# Editing an antibody against a PilZ domain protein

The target is a PilZ domain-containing protein from Thiotrichaceae: MDDTQQAQHKHSRGDGNPASLSMAIAEKSALHASYMPFIKDGALFVPTTERFGLHDEVVLHLRLVEDGKKLLIPGRVVWISPGIGQRGTSPGVGLQFTGEHRFRVKQFIEEMLGELLKQPTANPAY

The starting antibody Fv is the first template: VH: QVQLVQSGAEVKKPGASVKVSCKASGYTFTHYEIHWVRQAPGQGLEWMGRIYPQSGETKYAPRLQDRVTMTRDTSTSTVYMELSSLRSEDTAVYYCARHYLVGSDDYWGQGTTVTVSS VL: DVVMTQSPLSLPVTLGQPASISCKSSQSLPEFLGDIFLHWFQQRPGQSPRRLIYKISNRDSGVPDRFSGSGSGTDFTLKISRVEAEDVGVYYCMQGTQYPWTFGQGTRLEIK

Co-folded model of the target and the binder:
């Protein structure tokens, strides 16, 4: 699998700024694999080895490589990969969309996925 | 195909309320925001607010927020816009609309004329 | 609120000639989801509005290529390279980046 999903963590600084993560998505199928529609308001699975607690607020710096676009998506950690480092799991977190525009973020992703939304993901979110 | 079909024209007296419906078909109703825009006679377009049908969450134009209420019924794929304490200035054509964020094409209802007269 | 200001408000044009409509925002429009949500709408007499151009320069489906949009910062332009009879109507710019969404006053295009 071409690994175009990359995440970089910026932990919250003592000045009150929220933590951040970075992720690159090369193509629509990678977006589909990362999208978690079953979480309220939608979520993205973000690969990372950084440690987070549930409910941590995180800003996702999402890069859509084909489009050459960078997006800032407010989110909250609502899922953490079980047993980080355990065999057969990829480390990461599920970021639920938050903030004033969360429904527009959800709609944006679902419009990008189009007909893929009707298909089960080939690689279940971690 | 995507259609937004609105309820018929209404005539109201000042101080009354009006509730306009917008029935959606041809797409997954709960996945897209519905916006309301009005146009007074001879005037431009004014955005009134929007509703996200899946959750029912709304955002209103600050100028109208004390008088406007938007709701939806997911079982009939219908959104409603209610405007209370009507004034003559509320005489307008009221439109519902759905927009894509990524791609082309938007969809508008046919408009509902609301006349407020004493 | 972001105020959108159009000029001219009335635009008489000879058939076959170009037309240009200016739209200025009271402040720079920030990106949302990687784009600036500055749109242009056409309203023909007696009809609902129809989006022509979305995100500054993208034509909606079925919009003739004689329509084009451009701009950045606070200054945006809709151009019609050759005006045809069916282009008569009112044209609105709108920003959809910040709530409340706001429209320009409209530009009425008429054939001389």
């Amino acid at each position: 699998m071409d690994d175009t999903q990359q995440a970089q963590h910026k932990h919250s600084r003592g000045d009150g700024n929220p933590a951040s993560l970075s992720m690159a998505i090369a193509e629509k199928s990678a977006l589909h694999a990362s999208y978690m529609p079953f979480i309220k308001d939608g979520a993205l699975f973000v690969p990372t080895t950084e440690r987070f607690g549930l409910h941590d607020e995180v800003v996702l710096h999402l890069r859509l490589v084909e489009d050459g676009k960078k997006l800032l998506i407010p989110g909250r950690v609502v899922w953490i990969s079980p047993g980080i480092g355990q065999r057969g799991t990829s480390p990461g977190v599920g970021l639920q969309f938050t903030g004033e525009h969360r429904f527009r973020v959800k709609q944006f992703i679902e419009e990008m996925l189009g007909e893929l939304l009707k298909q089960p993901t080939a690689n279940p979110a971690y | 195909q995507v259609q937004l079909v609105q309820s018929g024209a209404e005539v109201k007296k000042p101080g009354a309320s009006v509730k306009v419906s917008c029935k959606a078909s041809g797409y997954t109703f709960t996945h897209y925001e519905i916006h309301w825009v009005r146009q007074a006679p001879g005037q431009g377009l004014e955005w009134m607010g929007r509703i996200y049908p899946q959750s029912g969450e709304t955002k209103y134009a600050p100028r109208l927020q004390d008088r406007v209420t938007m709701t939806r019924d997911t079982s009939t794929s219908t959104v409603y816009m209610e405007l209370s304490s009507l004034r003559s200035e509320d005489t307008a054509v009221y439109y519902c609309a759905r927009h894509y964020l990524v791609g082309s094409d938007d969809y508008w209802g046919q408009g509902t004329t609301v006349t407020v007269s004493s | 609120d972001v105020v959108m200001t159009q000029s001219p408000l009335s635009l008489p044009v000879t058939l076959g000639q170009p037309a240009s409509i200016s739209c200025k925002s009271s402040q720079s429009l920030p990106e949302f989801l990687g784009d600036i949500f500055l749109h242009w709408f056409q309203q023909r007499p007696g009809q609902s509005p129809r989006r022509l151009i979305y995100k500054i320069s993208n034509r909606d489906s079925g919009v003739p290529d004689r329509f084009s949009g451009s701009g950045s910062g606070t200054d945006f332009t809709l151009k019609i390279s050759r005006v045809e009879a069916e282009d008569v109507g009112v044209y609105y710019c709108m920003q959809g980046t910040q709530y409340p969404w706001t429209f320009g006053q409209g530009t009425r295009l008429e054939i001389k």

All structures and binding outcomes here come from computational prediction and are not measured.

## H:leucine 101 to asparagine

Is H:leucine 101 to asparagine likely to make the binder stickier? (H: and L: mark the antibody's heavy and light chains, each numbered sequentially; target residues have no prefix.) No, likely far less sticky. In CDR-H3, H:Leu101 rests against Arg104, Gln107 and Phe108, and its backbone hydrogen-bonds to Glu111. The variant cannot be placed reliably, perhaps because a polar amide replaces nonpolar packing poorly.

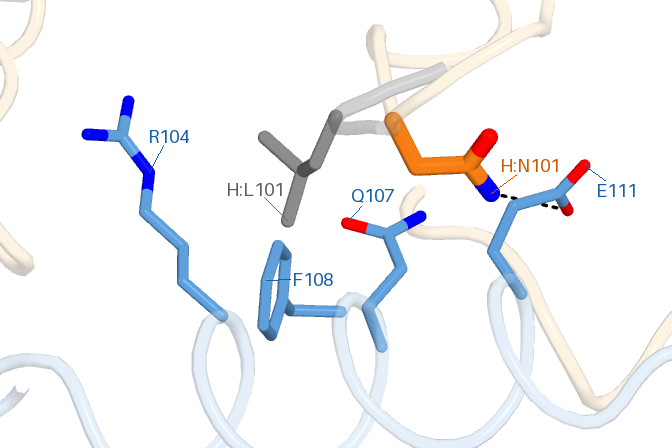
H:leucine 101 to asparagine near Arg104, Gln107, Phe108 and Glu111, with the old side chain gray, the new orange and target residues blue. Dashes in these pictures mark polar contacts in a single prediction; the discussion ignores those that don't recur across predictions.

## L:tyrosine 99 to asparagine

Is L:tyrosine 99 to asparagine a predicted improvement over the template? No, it's a large step backward. The CDR-L3 tyrosine lies against the target loop at Glu100 and His101. Asparagine may be too small to cover that surface, although its position is uncertain.

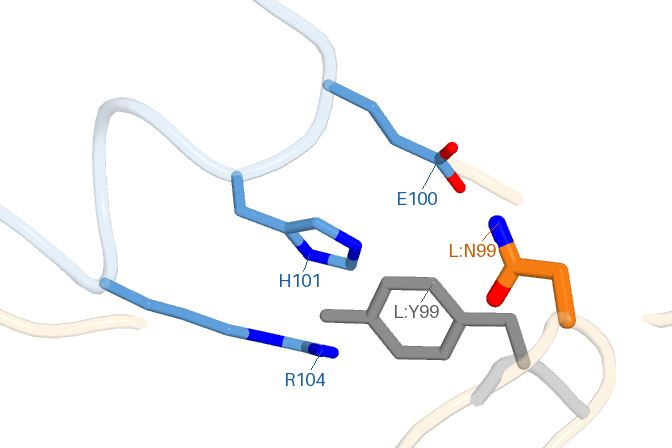
L:tyrosine 99 to asparagine, with Glu100, His101 and Arg104.

## L:phenylalanine 32 to tyrosine

Would you estimate that L:phenylalanine 32 to tyrosine strengthens, weakens or preserves binding? It weakens it greatly, by this estimate. In CDR-L1, L:Phe32 presses against His101 and Arg104. Tyrosine adds only a hydroxyl, which suggests a tight fit, but no dependable structure confirms this.

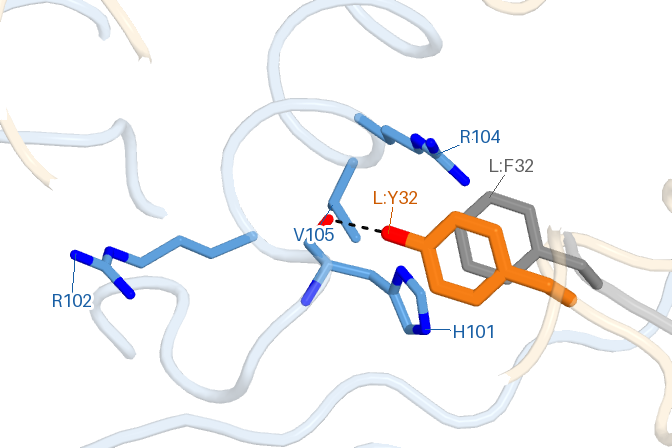
L:phenylalanine 32 to tyrosine beside His101, Arg102, Arg104 and Val105.

## H:serine 55 to phenylalanine, L:glycine 34 to glutamine

Are H:serine 55 to phenylalanine and L:glycine 34 to glutamine likely to tighten binding? No, they likely loosen it greatly. H:Ser55 sits against Phe103, while L:Gly34 grazes Lys69, Lys70 and Leu71. Either larger residue could crowd the interface, but the variant's arrangement is unresolved.

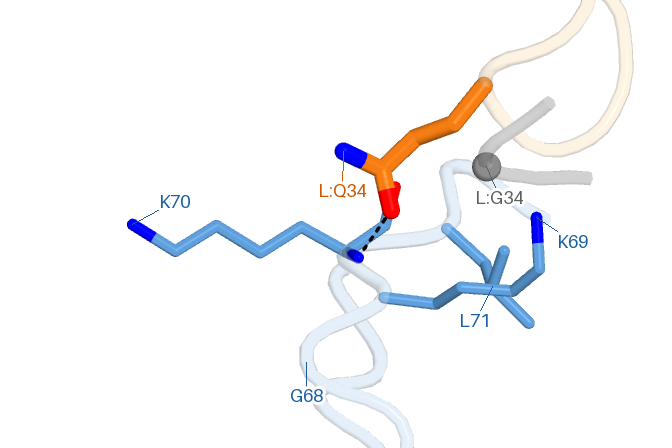
L:glycine 34 to glutamine beside Lys69, Lys70 and Leu71.

## L:aspartate 35 to arginine

Does L:aspartate 35 to arginine improve on the template? No, predicted binding falls sharply. L:Asp35 forms a salt bridge with Lys69, which also lies near H-free positive charge on L:Lys55. The new contacts are uncertain, but arginine plausibly turns attraction into repulsion.

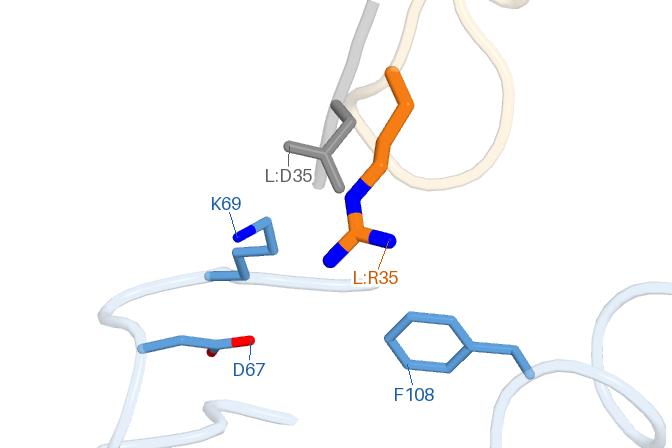
L:aspartate 35 to arginine, with Asp67, Lys69 and Phe108.

## H:valine 102 to aspartate, L:phenylalanine 37 to arginine

Do H:valine 102 to aspartate and L:phenylalanine 37 to arginine strengthen, weaken or preserve binding? They weaken it severely, by this estimate. H:Val102 nestles against Phe108, Glu111 and Met112, and L:Phe37 brushes Arg104. No reliable complex emerges. Aspartate near Glu111 and arginine near Arg104 could each be repelled.

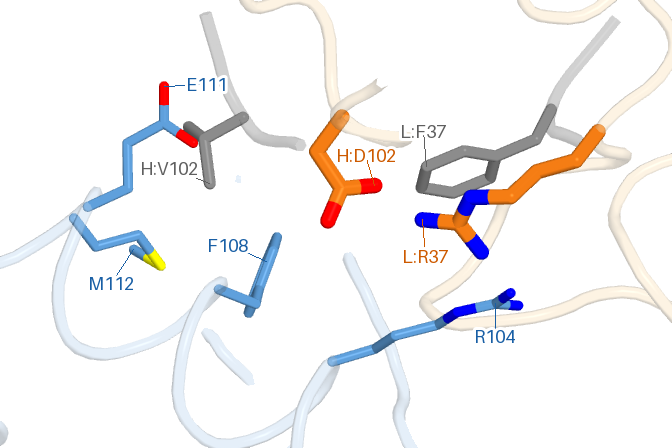
H:valine 102 to aspartate and L:phenylalanine 37 to arginine, with Arg104, Phe108, Glu111 and Met112.

## H:histidine 31 to arginine, H:glutamine 54 to glutamate

Are H:histidine 31 to arginine and H:glutamine 54 to glutamate likely to make the binder stickier? Yes, likely stickier. Where histidine hydrogen-bonds to Glu110, H:Arg31 lies against it and forms a salt bridge. H:Glu54 turns a faint contact with Lys106 into another salt bridge. Both complement charges on the target helix, so either may contribute. This variant becomes the template.

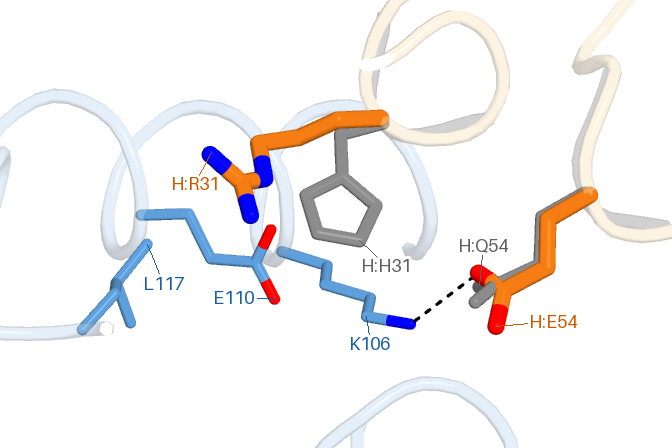
H:histidine 31 to arginine and H:glutamine 54 to glutamate, with Lys106, Glu110 and Leu117.

## H:tyrosine 100 to serine

Is H:tyrosine 100 to serine an improvement over the template? Yes, a predicted improvement. Tyrosine leans on Glu111, whereas serine hydrogen-bonds to it; a small hydroxyl-bearing residue may suit the carboxylate better than a ring does. H:Glu33 also gains a backbone hydrogen bond with Gln107, and H:Ser55 settles against Phe103. The template takes this edit.

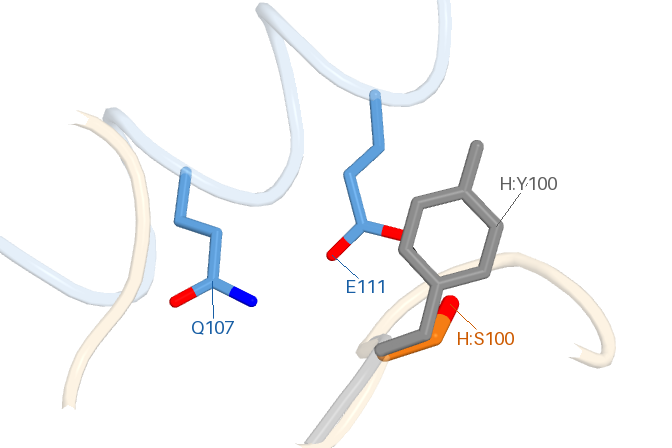
H:tyrosine 100 to serine beside Gln107 and Glu111.

## H:tyrosine 52 to serine

Would you expect H:tyrosine 52 to serine to strengthen, weaken or preserve binding? It roughly preserves it, by this estimate. Both residues meet Phe103. That ring loses contact with H:Ser55 and H:Glu57 but gains H:Glu33 and H:Pro53, which may compensate. The template keeps tyrosine.

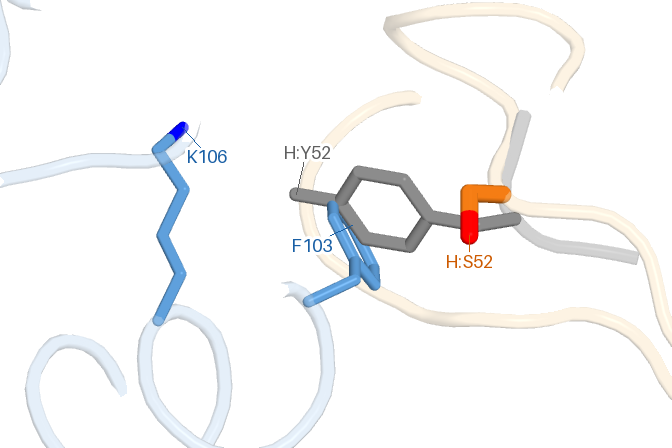
H:tyrosine 52 to serine near Phe103 and Lys106.

## H:tyrosine 52 to phenylalanine

Is H:tyrosine 52 to phenylalanine likely to make the binder stickier? No, likely about unchanged. Either ring rests on Phe103, so the hydroxyl appears dispensable. The template stays the same.

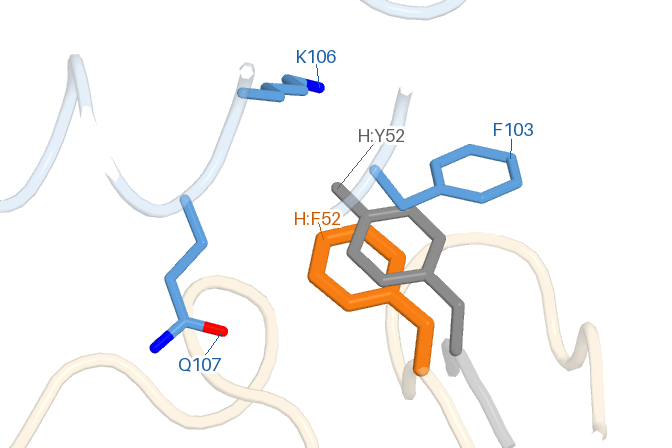
H:tyrosine 52 to phenylalanine, with Phe103, Lys106 and Gln107.

## L:leucine 33 to tryptophan

Does L:leucine 33 to tryptophan improve on the template? No, it's a predicted step backward. Leucine contacts Leu71 and Phe108; tryptophan also reaches Ile73 and Val105 and hydrogen-bonds to the Leu72 backbone. However, H:Glu33 loses its packing against Arg104, and the H:Lys59 salt bridge to Glu100 breaks. The bulky ring may shift the interface at a net cost, even though L:Lys55 escapes the like charge of Lys69.

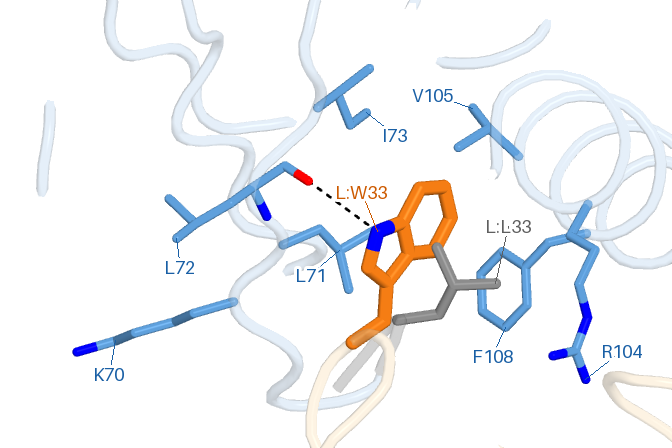
L:leucine 33 to tryptophan among Leu71, Leu72, Ile73, Val105 and Phe108.

## H:arginine 50 to tyrosine, H:serine 55 to glycine

Do H:arginine 50 to tyrosine and H:serine 55 to glycine strengthen, weaken or preserve binding? They roughly preserve it, by this estimate. H:Tyr50 trades arginine's glancing contact with Glu100 for packing against Phe103, which H:Gly55 gives up. H:Arg31 reaches Leu117 and H:Tyr52 hydrogen-bonds to Lys106, but H:Glu33 slips off Arg104, and H:Glu57 loses its Arg102 salt bridge and nears the like-charged Asp41. Gains and losses seem to cancel, and neither edit is kept.

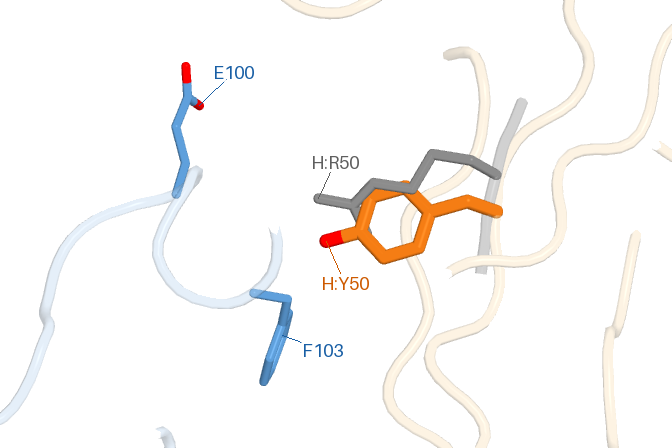
H:arginine 50 to tyrosine beside Glu100 and Phe103.

## H:arginine 31 to asparagine, H:serine 55 to isoleucine

Are H:arginine 31 to asparagine and H:serine 55 to isoleucine likely to make the binder stickier? No, likely less sticky. Neutral asparagine forfeits the Glu110 salt bridge and only skims Gln107 and Glu110. Isoleucine keeps serine's contact with Phe103. Elsewhere, H:Tyr32 leaves Gln107 and H:Glu57 loses its bridge to Arg102. The lost charge pairs are a plausible cause, though the edits' effects cannot be separated.

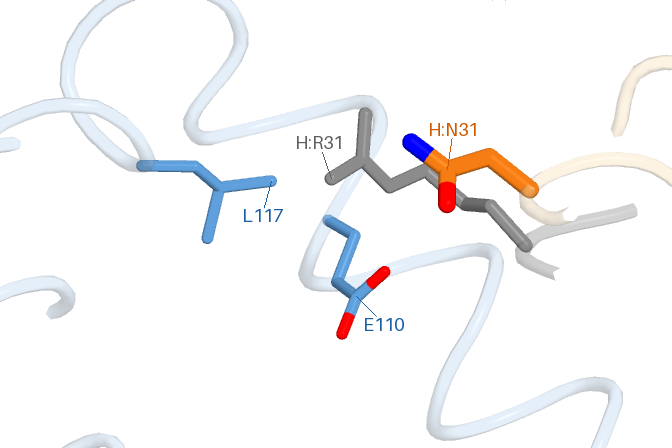
H:arginine 31 to asparagine near Glu110 and Leu117.

## H:tyrosine 32 to histidine, L:phenylalanine 32 to serine

Is the variant with H:tyrosine 32 to histidine and L:phenylalanine 32 to serine an improvement? No, predicted binding declines. Histidine retains tyrosine's contacts with Gln107 and Glu111, while serine loses His101 and scarcely reaches Arg104. L:Leu33 shifts from Leu71 to Arg104, which H:Glu33 leaves. The missing light-chain ring may matter more, but neither edit is tested alone.

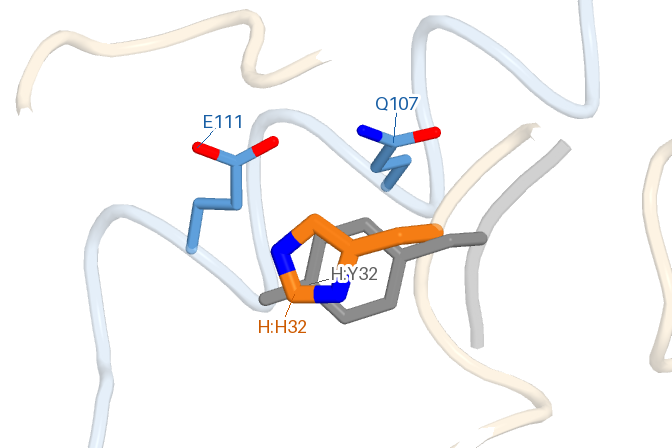
H:tyrosine 32 to histidine beside Gln107 and Glu111.

## L:tryptophan 101 to leucine

Would you estimate that L:tryptophan 101 to leucine strengthens, weakens or preserves binding? It strengthens it, by this estimate. Tryptophan presses on Arg104; leucine hardly meets it, and L:Thr97 gains a backbone hydrogen bond to that arginine. Extra room may let Arg104 settle against CDR-L3. This apparently outweighs losing the H:Val102 backbone bond to Glu111 and the packing of L:Leu33 on Leu71 and L:Tyr99 on Glu100. The edit joins the template.

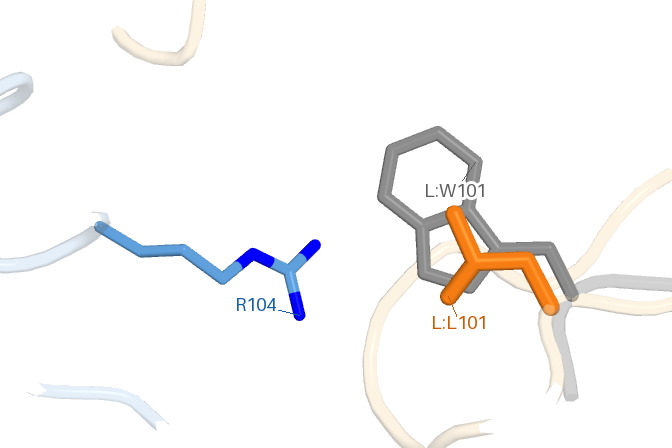
L:tryptophan 101 to leucine beside Arg104.

## H:leucine 101 to proline, L:glycine 96 to serine

Are H:leucine 101 to proline and L:glycine 96 to serine likely to make the binder stickier? No, likely far less sticky. Proline still meets Arg104 but loses Gln107, Phe108 and the backbone hydrogen bond to Glu111, for which it has no amide hydrogen. L:Ser96 keeps glycine's backbone bond to Arg104, so proline is the likelier cause, though unproven. New contacts, including a salt bridge from H:Glu33 to Arg104, come with lost packing at Glu110 and Phe103.

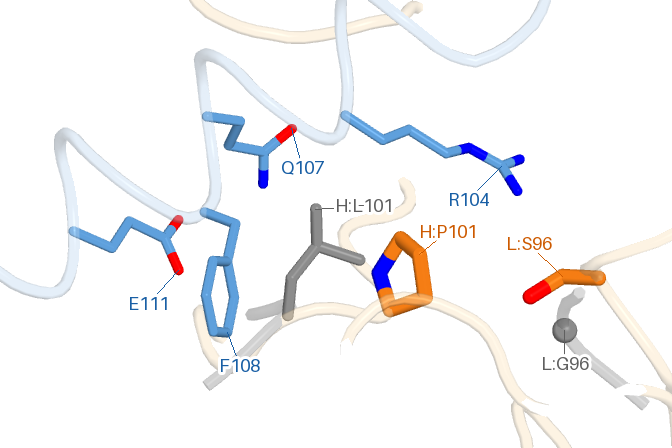
H:leucine 101 to proline and L:glycine 96 to serine, with Arg104, Gln107, Phe108 and Glu111.

## The final design and the target's preferences

The best design carries H:histidine 31 to arginine, H:glutamine 54 to glutamate, H:tyrosine 100 to serine and L:tryptophan 101 to leucine. It has a confidently modelled interface and is predicted to bind far better than the start.

Its sequence is: VH: QVQLVQSGAEVKKPGASVKVSCKASGYTFTRYEIHWVRQAPGQGLEWMGRIYPESGETKYAPRLQDRVTMTRDTSTSTVYMELSSLRSEDTAVYYCARHSLVGSDDYWGQGTTVTVSS VL: DVVMTQSPLSLPVTLGQPASISCKSSQSLPEFLGDIFLHWFQQRPGQSPRRLIYKISNRDSGVPDRFSGSGSGTDFTLKISRVEAEDVGVYYCMQGTQYPLTFGQGTRLEIK

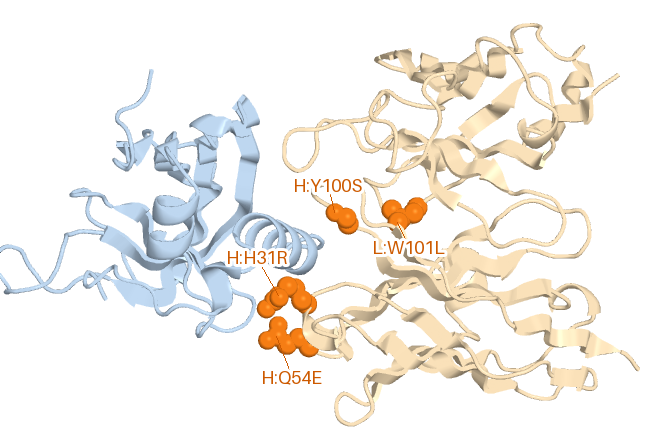
The final complex, with the target pale blue, the binder pale orange and side chains that differ from the start as orange spheres.

The predictions favor nonpolar side chains around Phe108, supplied by H:Leu101, H:Val102 and L:Leu33, and the aromatic rings of L:Phe32 and L:Tyr99 against His101. Around these they favor complementary charges: H:Arg31 for Glu110, H:Glu54 for Lys106, H:Glu57 for Arg102 and L:Asp35 for Lys69. Smaller residues are preferred at H:Ser100, which hydrogen-bonds to Glu111, and L:Leu101, which seems to leave Arg104 room to bond with the light-chain backbone. Beside Phe103, H:Tyr52 tolerates serine or phenylalanine.

The predictions argue against adding bulk to CDR-L1, reversing the charge facing Lys69, and putting polar residues or proline in place of the nonpolar residues of CDR-H3.